Substitutions in a minibinder against an ArnR1-like winged helix-turn-helix protein

The surface covered by the binder was largely helical. One part, near the target's amino terminus, mixed hydrophobic side chains with charged ones, and another, further along the chain, was rich in small, polar and charged residues. The target was an ArnR1-like winged helix-turn-helix domain-containing protein from Methanobrevibacter, and its partner was a 70-residue minibinder.

Target sequence: MDEKEMYEILGYIKISPYRTETLKAINNELKMPSEIAKEINISTSQVSAALSDLKKKNLVICVNEEVRKGRLYKCTDLGKEILKKI

Starting binder sequence: QEISRMYFLRGAITAYDKDYNRARRAMAGDTSADDDDDEDAAGIPADEETLARYARGRRLARRLLAELEA

In silico complex, binder last:
Amino acid sequence: MDEKEMYEILGYIKISPYRTETLKAINNELKMPSEIAKEINISTSQVSAALSDLKKKNLVICVNEEVRKGRLYKCTDLGKEILKKI
Amino acid sequence: QEISRMYFLRGAITAYDKDYNRARRAMAGDTSADDDDDEDAAGIPADEETLARYARGRRLARRLLAELEA
């Protein structure tokens, strides 16, 4: 990943505690929005918004997009690189 | 490092803008199904204090970026 691109992603993430804590809570695991919400003590809606933002930046993926309930998220390789910096 | 700060600020400005617009839509009761950010607006708490905070952050980041680019 380009250093300029990395800093731009860091700015996008770090000004939001929700994006930052959501990404950290996933870490190297596979988690549902409700599990993340419980761990970081914010609403599931706030976590879902953060996950959407992170997914648009290719930092996380949903491994089972077809389901309405029980969606599972994990970090991409890019997301793991960002985790090392936050 | 000036370049690192400039790109960080570009990212921050994008984030503040997105968060501001999400909060504004939530406060207005905007339920536009055609909005690309539908998931972003769903169930997000928003009030005037939140809007003001995002606007201040965006304004400061833009000012700092302009100073670095000058």

Nothing was measured in a laboratory: every structure and every outcome came from a computed model of the interface. In the starting model, the binder's first helix lay against the target, and a following loop reached target Q46. A script chose the substitutions, and each design was built on and compared with the running best.

The first design changed I to L at position 3, A to G at position 15, D to E at position 40 and P to D at position 45. It ranked far worse than the start. In the binder's first helix, I3 had rested against target K4, and A15 against target Y12 and I15. In the loop, P45 had touched target Q46, while D40 had no stable partner. The variant could not be placed reliably on the target, so the cause remained open.

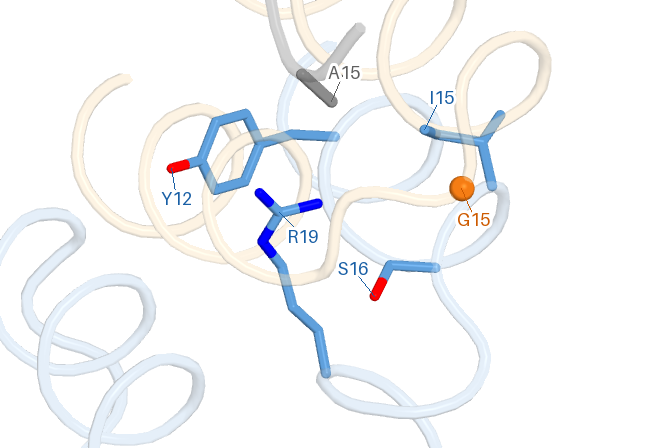
A to G at position 15, overlaid on the earlier pose, with the old side chain in gray, the new residue in orange and target Y12, I15, S16 and R19 in blue. Each close-up shows one of several predicted models, with close polar atoms joined by dashes; the description keeps to bonds found in a majority of the models.

The second design changed only A to G at position 15 and D to E at position 40. Predicted affinity decreased sharply, and no dependable binding arrangement emerged. Glycine removed the methyl group that had met target Y12 and I15, and it generally makes a helix less stable. That was a plausible cost, but it could not be separated from the effect of lengthening the loop's acidic side chain.

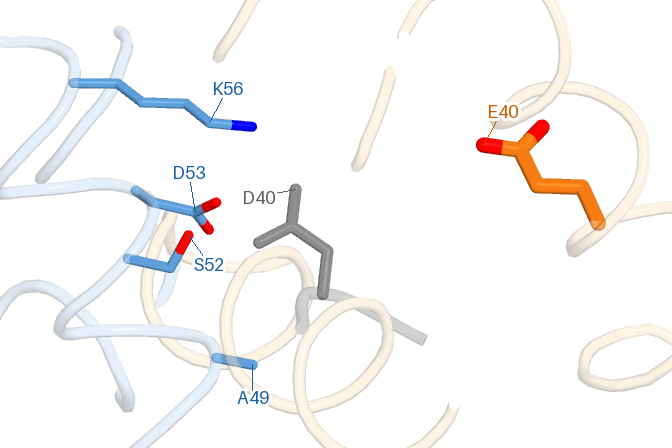
D to E at position 40, overlaid on the earlier pose, near target A49, S52, D53 and K56.

The third design combined Y to Q at position 7, E to D at position 39, I to V at position 44 and A to E at position 52. The set was predicted to be strongly deleterious. Binder Y7 had lain across target K4, Y7 and E8, binder I44 had met target Q46, and binder E39 had grazed target S52. Binder A52, in the second helix, had no regular contact. All three contacting side chains became smaller, which may explain why the binder's placement became uncertain.

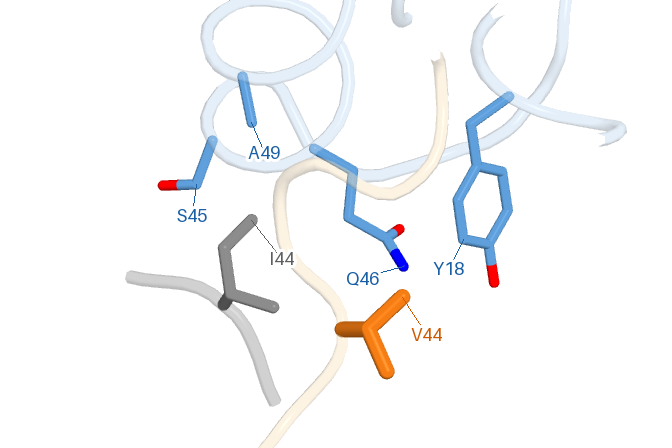
I to V at position 44, overlaid on the earlier pose, with target Y18, S45, Q46 and A49.

The fourth design paired A to G at position 15 with A to V at position 41, and was predicted to bind much more weakly. Binder A41 had made no lasting contact, so the methyl group of A15 was again the obvious loss. With two substitutions and no trustworthy model of the complex, that remained a suspicion. The start was still the running best.

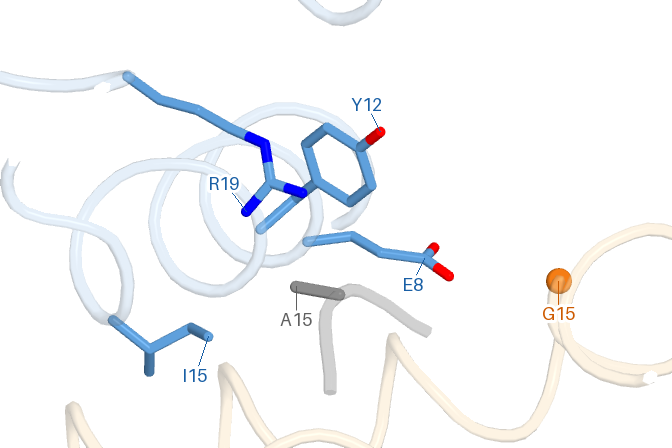
A to G at position 15, overlaid on the earlier pose, with target E8, Y12, I15 and R19.

The fifth design changed Y to N at position 7, A to G at position 15, D to I at position 30 and P to N at position 45. It was predicted to improve binding, and all four substitutions were carried forward in a new running best. Binder N7 kept only the contact with target K4, and neither I30 nor N45 steadily touched the target. Binder G15 exchanged the packing of alanine for a backbone hydrogen bond to target R19, and binder A12 settled against target G11. Meanwhile, binder I3 left target K4, and binder R10 lost its packing and salt bridge with target E8.

Smaller residues at positions 7 and 15 may have let the helix sit differently, although no single substitution could be credited. The same glycine had appeared in three much poorer designs, which suggested that its value depended on the substitutions around it.

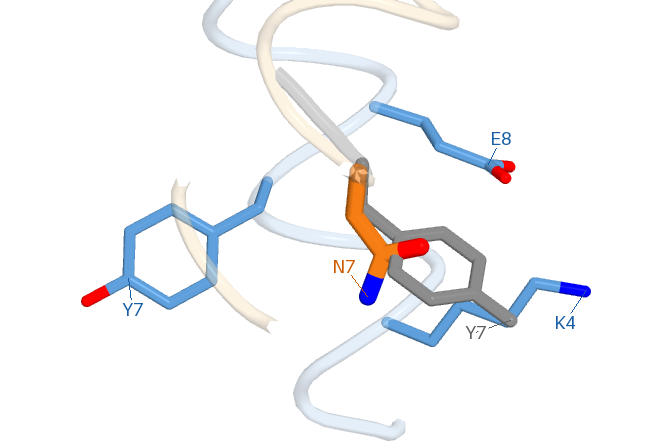
Y to N at binder position 7, beside target K4, Y7 and E8.

The sixth design introduced T to E at position 14 and A to V at position 41. The pair was predicted to be neutral and was not kept. Binder E14 lay against target Y12, as threonine had, and added a salt bridge to target K57. Position 41 had no steady contact before or after. An exposed salt bridge often barely repays the cost of taking its charges away from water, which may have been the case here.

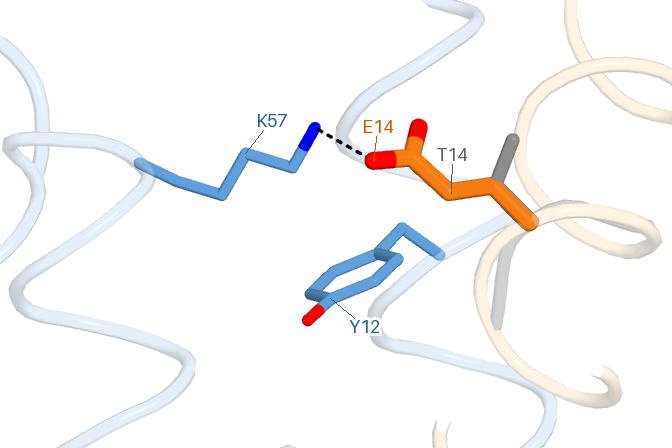
T to E at position 14, with target Y12 and K57.

The seventh design, with N to Y at position 7 and G to K at position 43, ranked about level with the running best, which stayed in place. The restored tyrosine touched only target K4 and did not recover its earlier, broader contact. Binder K43 merely brushed target S45, as glycine had. Packing was lost between binder A12 and target G11 and between binder K18 and target D53, with no evident net cost.

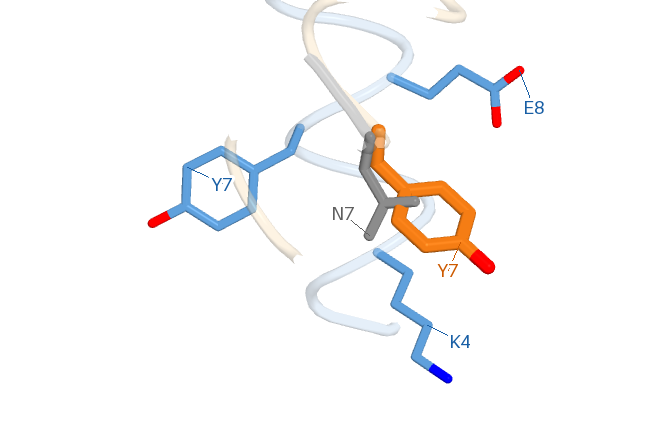
N to Y at binder position 7, beside target K4, Y7 and E8.

The eighth design changed D to W at position 35, D to E at position 40, I to S at position 44 and Y to R at position 54. These were predicted to impair binding severely, and the model found no convincing placement. Binder D35 had formed a salt bridge with target K56, and binder I44 had covered target S45 and Q46. Binder D40 had only skimmed target S45 and S48, as binder Y54 had target Y18. Tryptophan could not supply the charge, nor serine the nonpolar bulk, so the loop may have lost its hold in both places.

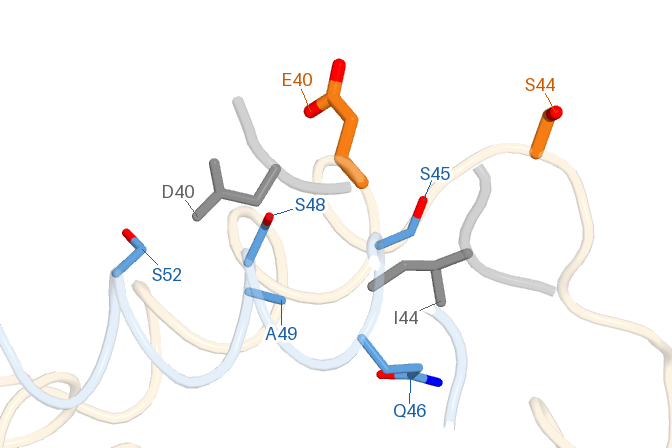
D to E at position 40 and I to S at position 44, overlaid on the earlier pose, with target S45, Q46, S48, A49 and S52.

The ninth design carried T to Q at position 14, D to Y at position 19, D to N at position 37 and I to K at position 44. Predicted affinity fell steeply. Binder T14 had touched target Y12, and binder D19 had paired with the positive charge of target R19. Binder D37 had leaned on target K56 and made a backbone hydrogen bond to target S52. Removing the D19 salt bridge and putting a charge in place of I44 were both plausible causes, but the modelled complex was too uncertain to show new contacts.

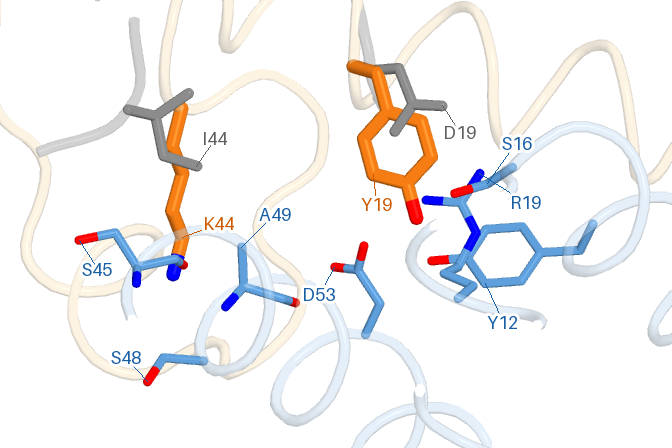
D to Y at position 19 and I to K at position 44, overlaid on the earlier pose, with target residues including R19, S45 and D53.

The tenth design changed D to E at position 40 and G to K at position 43. It was predicted to bind more tightly and became the running best, with both substitutions retained. Where aspartate had hardly reached the target, binder E40 nestled against target T44, S45 and S48 and formed hydrogen bonds with S45 involving both backbone and side-chain atoms. Binder K43 still only brushed target S45. Nearby, binder D36 gained a backbone hydrogen bond to target S52 and a salt bridge to target K56, and binder D37 gained a hydrogen bond to S52. Binder A12 and K18 lost some packing, but K18 was no longer close to the like charge of target K56.

The extra methylene of glutamate probably helped it reach the start of the target helix, where free backbone NH groups and hydroxyl side chains suit a carboxylate. The contacts thus pointed to E40, although it was never tested alone and had also appeared in much poorer designs.

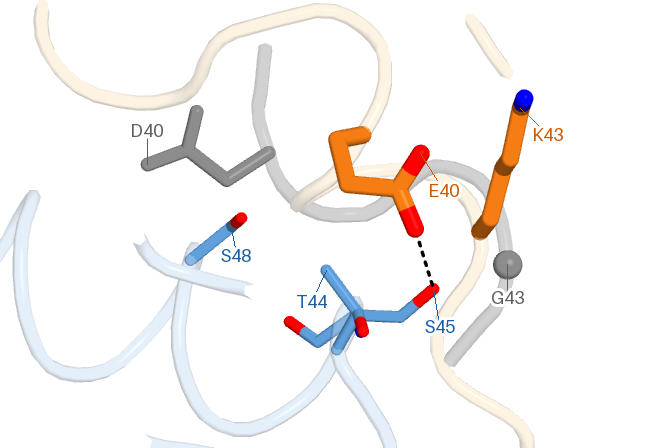
D to E at position 40 and G to K at position 43, with the old binder overlaid on the new pose beside target T44, S45 and S48.

The eleventh design combined N to Y at position 7 with A to V at position 41. It ranked far worse, with no reliable position on the target. Binder N7 had touched target K4, and each substitution had earlier been part of a neutral pair. By now, however, binder A41 fitted against target S48 and A49, so a branched valine may have crowded a spot that had previously been open.

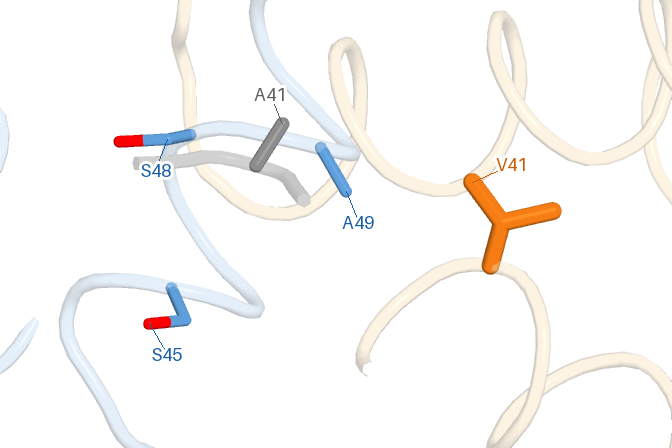
A to V at position 41, overlaid on the earlier pose, with target S45, S48 and A49.

The twelfth design, T to E at position 14 with K to R at position 18, was predicted to be highly deleterious. Binder T14 had rested on target Y12, and binder K18 had formed a salt bridge with target D53. Arginine preserved the charge, and E14 had been tolerated in an earlier design, so the contacts did not explain why a well-defined complex was lost.

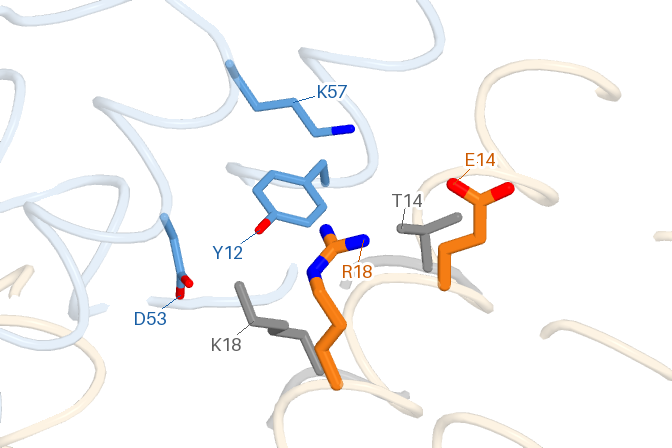
K to R at position 18 and T to E at position 14, overlaid on the earlier pose, with target Y12, D53 and K57.

The thirteenth design changed A to Y at position 23 and M to A at position 27. Predicted affinity decreased greatly, and the binder's placement became doubtful. Neither first-helix residue had been in steady contact with the target, so the interface offered no direct explanation. Adding bulk at one site and removing it at the other may have disturbed the binder's own fold.

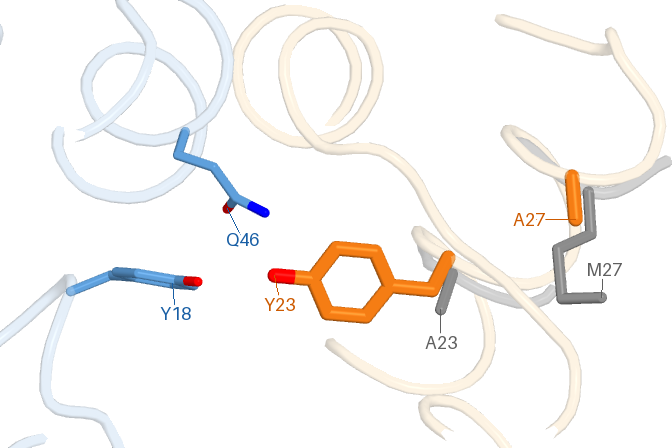
A to Y at position 23 and M to A at position 27, overlaid on the earlier pose, with target Y18 and Q46.

The fourteenth design introduced K to E at position 18, R to K at position 22, E to L at position 40 and A to R at position 41. It was predicted to bind far more weakly. Binder E18 packed against and hydrogen-bonded to target Y12, but the lysine's salt bridge with target D53 was gone. Binder K22 kept the arginine's bridge to D53 but not its contact with target A49. Neither L40 nor R41 held on to the target, binder D36 lost its bonds to target S52 and K56, and binder G15 lost its bond to target R19. The loop's release was consistent with leucine lacking a hydrogen-bonding side chain and arginine being too large for alanine's place.

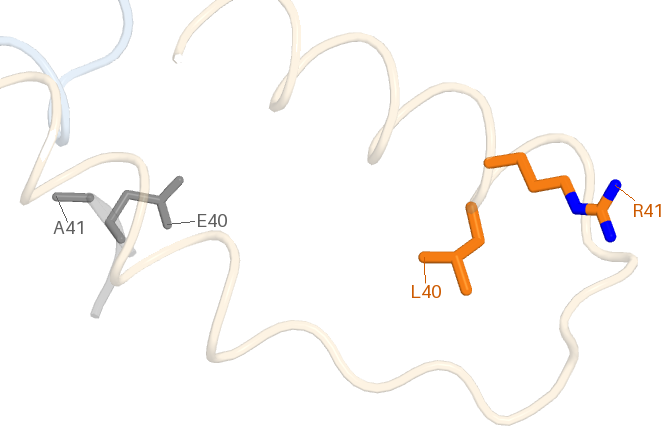
E to L at position 40 and A to R at position 41, with the old binder overlaid on the new pose and no target residue near enough to draw.

The fifteenth design changed T to L at position 14 and G to W at position 15. The pair was predicted to impair binding greatly, leaving no credible arrangement of the complex. Binder T14 had met target Y12, and binder G15 had been close enough to target R19 for a backbone hydrogen bond. Tryptophan probably could not fit where only alanine and glycine had been accommodated, though leucine may also have contributed.

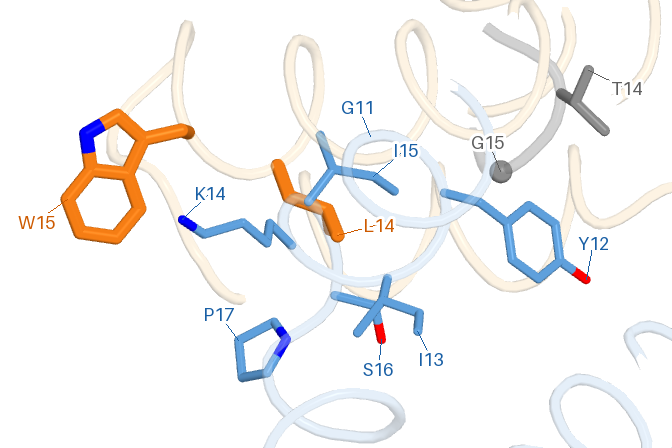
T to L at position 14 and G to W at position 15, overlaid on the earlier pose, with target residues G11 through P17.

The sixteenth design paired D to P at position 36 with I to K at position 44. It ranked far worse and was discarded. Binder D36 had engaged target S52 and K56, and binder I44 had lain over target S45 and Q46. Proline removed the negative charge and restricted the backbone, while lysine replaced a nonpolar side chain with a charged one. Either could have dislodged the loop, but the model gave no dependable view of the new contacts.

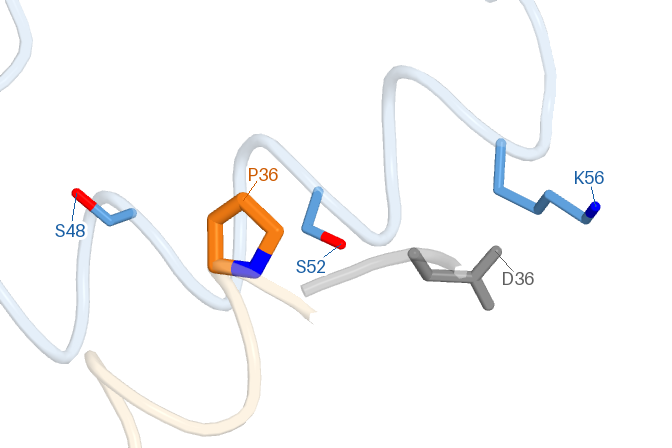
D to P at position 36, overlaid on the earlier pose, with target S48, S52 and K56.

The tenth design was the best overall. It ranked far better than the start, and its interface was predicted with confidence. It carried Y to N at position 7, A to G at position 15, D to I at position 30, D to E at position 40, G to K at position 43 and P to N at position 45.

Final binder sequence: QEISRMNFLRGAITGYDKDYNRARRAMAGITSADDDDDEEAAKINADEETLARYARGRRLARRLLAELEA

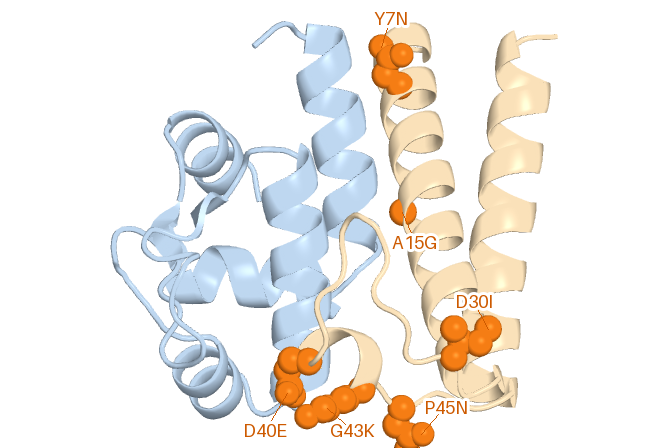
The whole final complex, with the target in pale blue, the binder in pale orange and the side chains that differ from the start as orange spheres.

The predictions favored a binder that held this target with both a close-fitting helix and an acidic loop. On the binder's helix, aromatic F8 covered target L10, G11 and K14, Y16 met target I15, and S4 met target Y7, although none of these was varied. Position 15 suited a very small residue, with glycine approaching target R19 in the best design but favored only alongside other substitutions. Binder N7 and T14 supplied modest polar side chains against target K4 and Y12, respectively. Complementary charges completed this face, with binder D19 opposite target R19, and binder K18 and R22 opposite target D53.

In the binder's loop, the predictions favored aspartates at positions 36 and 37 near target S52, the former also pairing with target K56. They also favored glutamate at position 40 reaching target S45, a small alanine at position 41 against target S48 and A49, and isoleucine at position 44 over target S45 and Q46. Designs ranked poorly when they added bulk at position 15 or at a closely packed position 41, removed the acidic side chains that engaged the target, replaced K18 or I44, or altered positions 23 and 27 together. Because every design changed several residues, these preferences were inferences from combinations, and a substitution tolerated in one design was not always tolerated in another.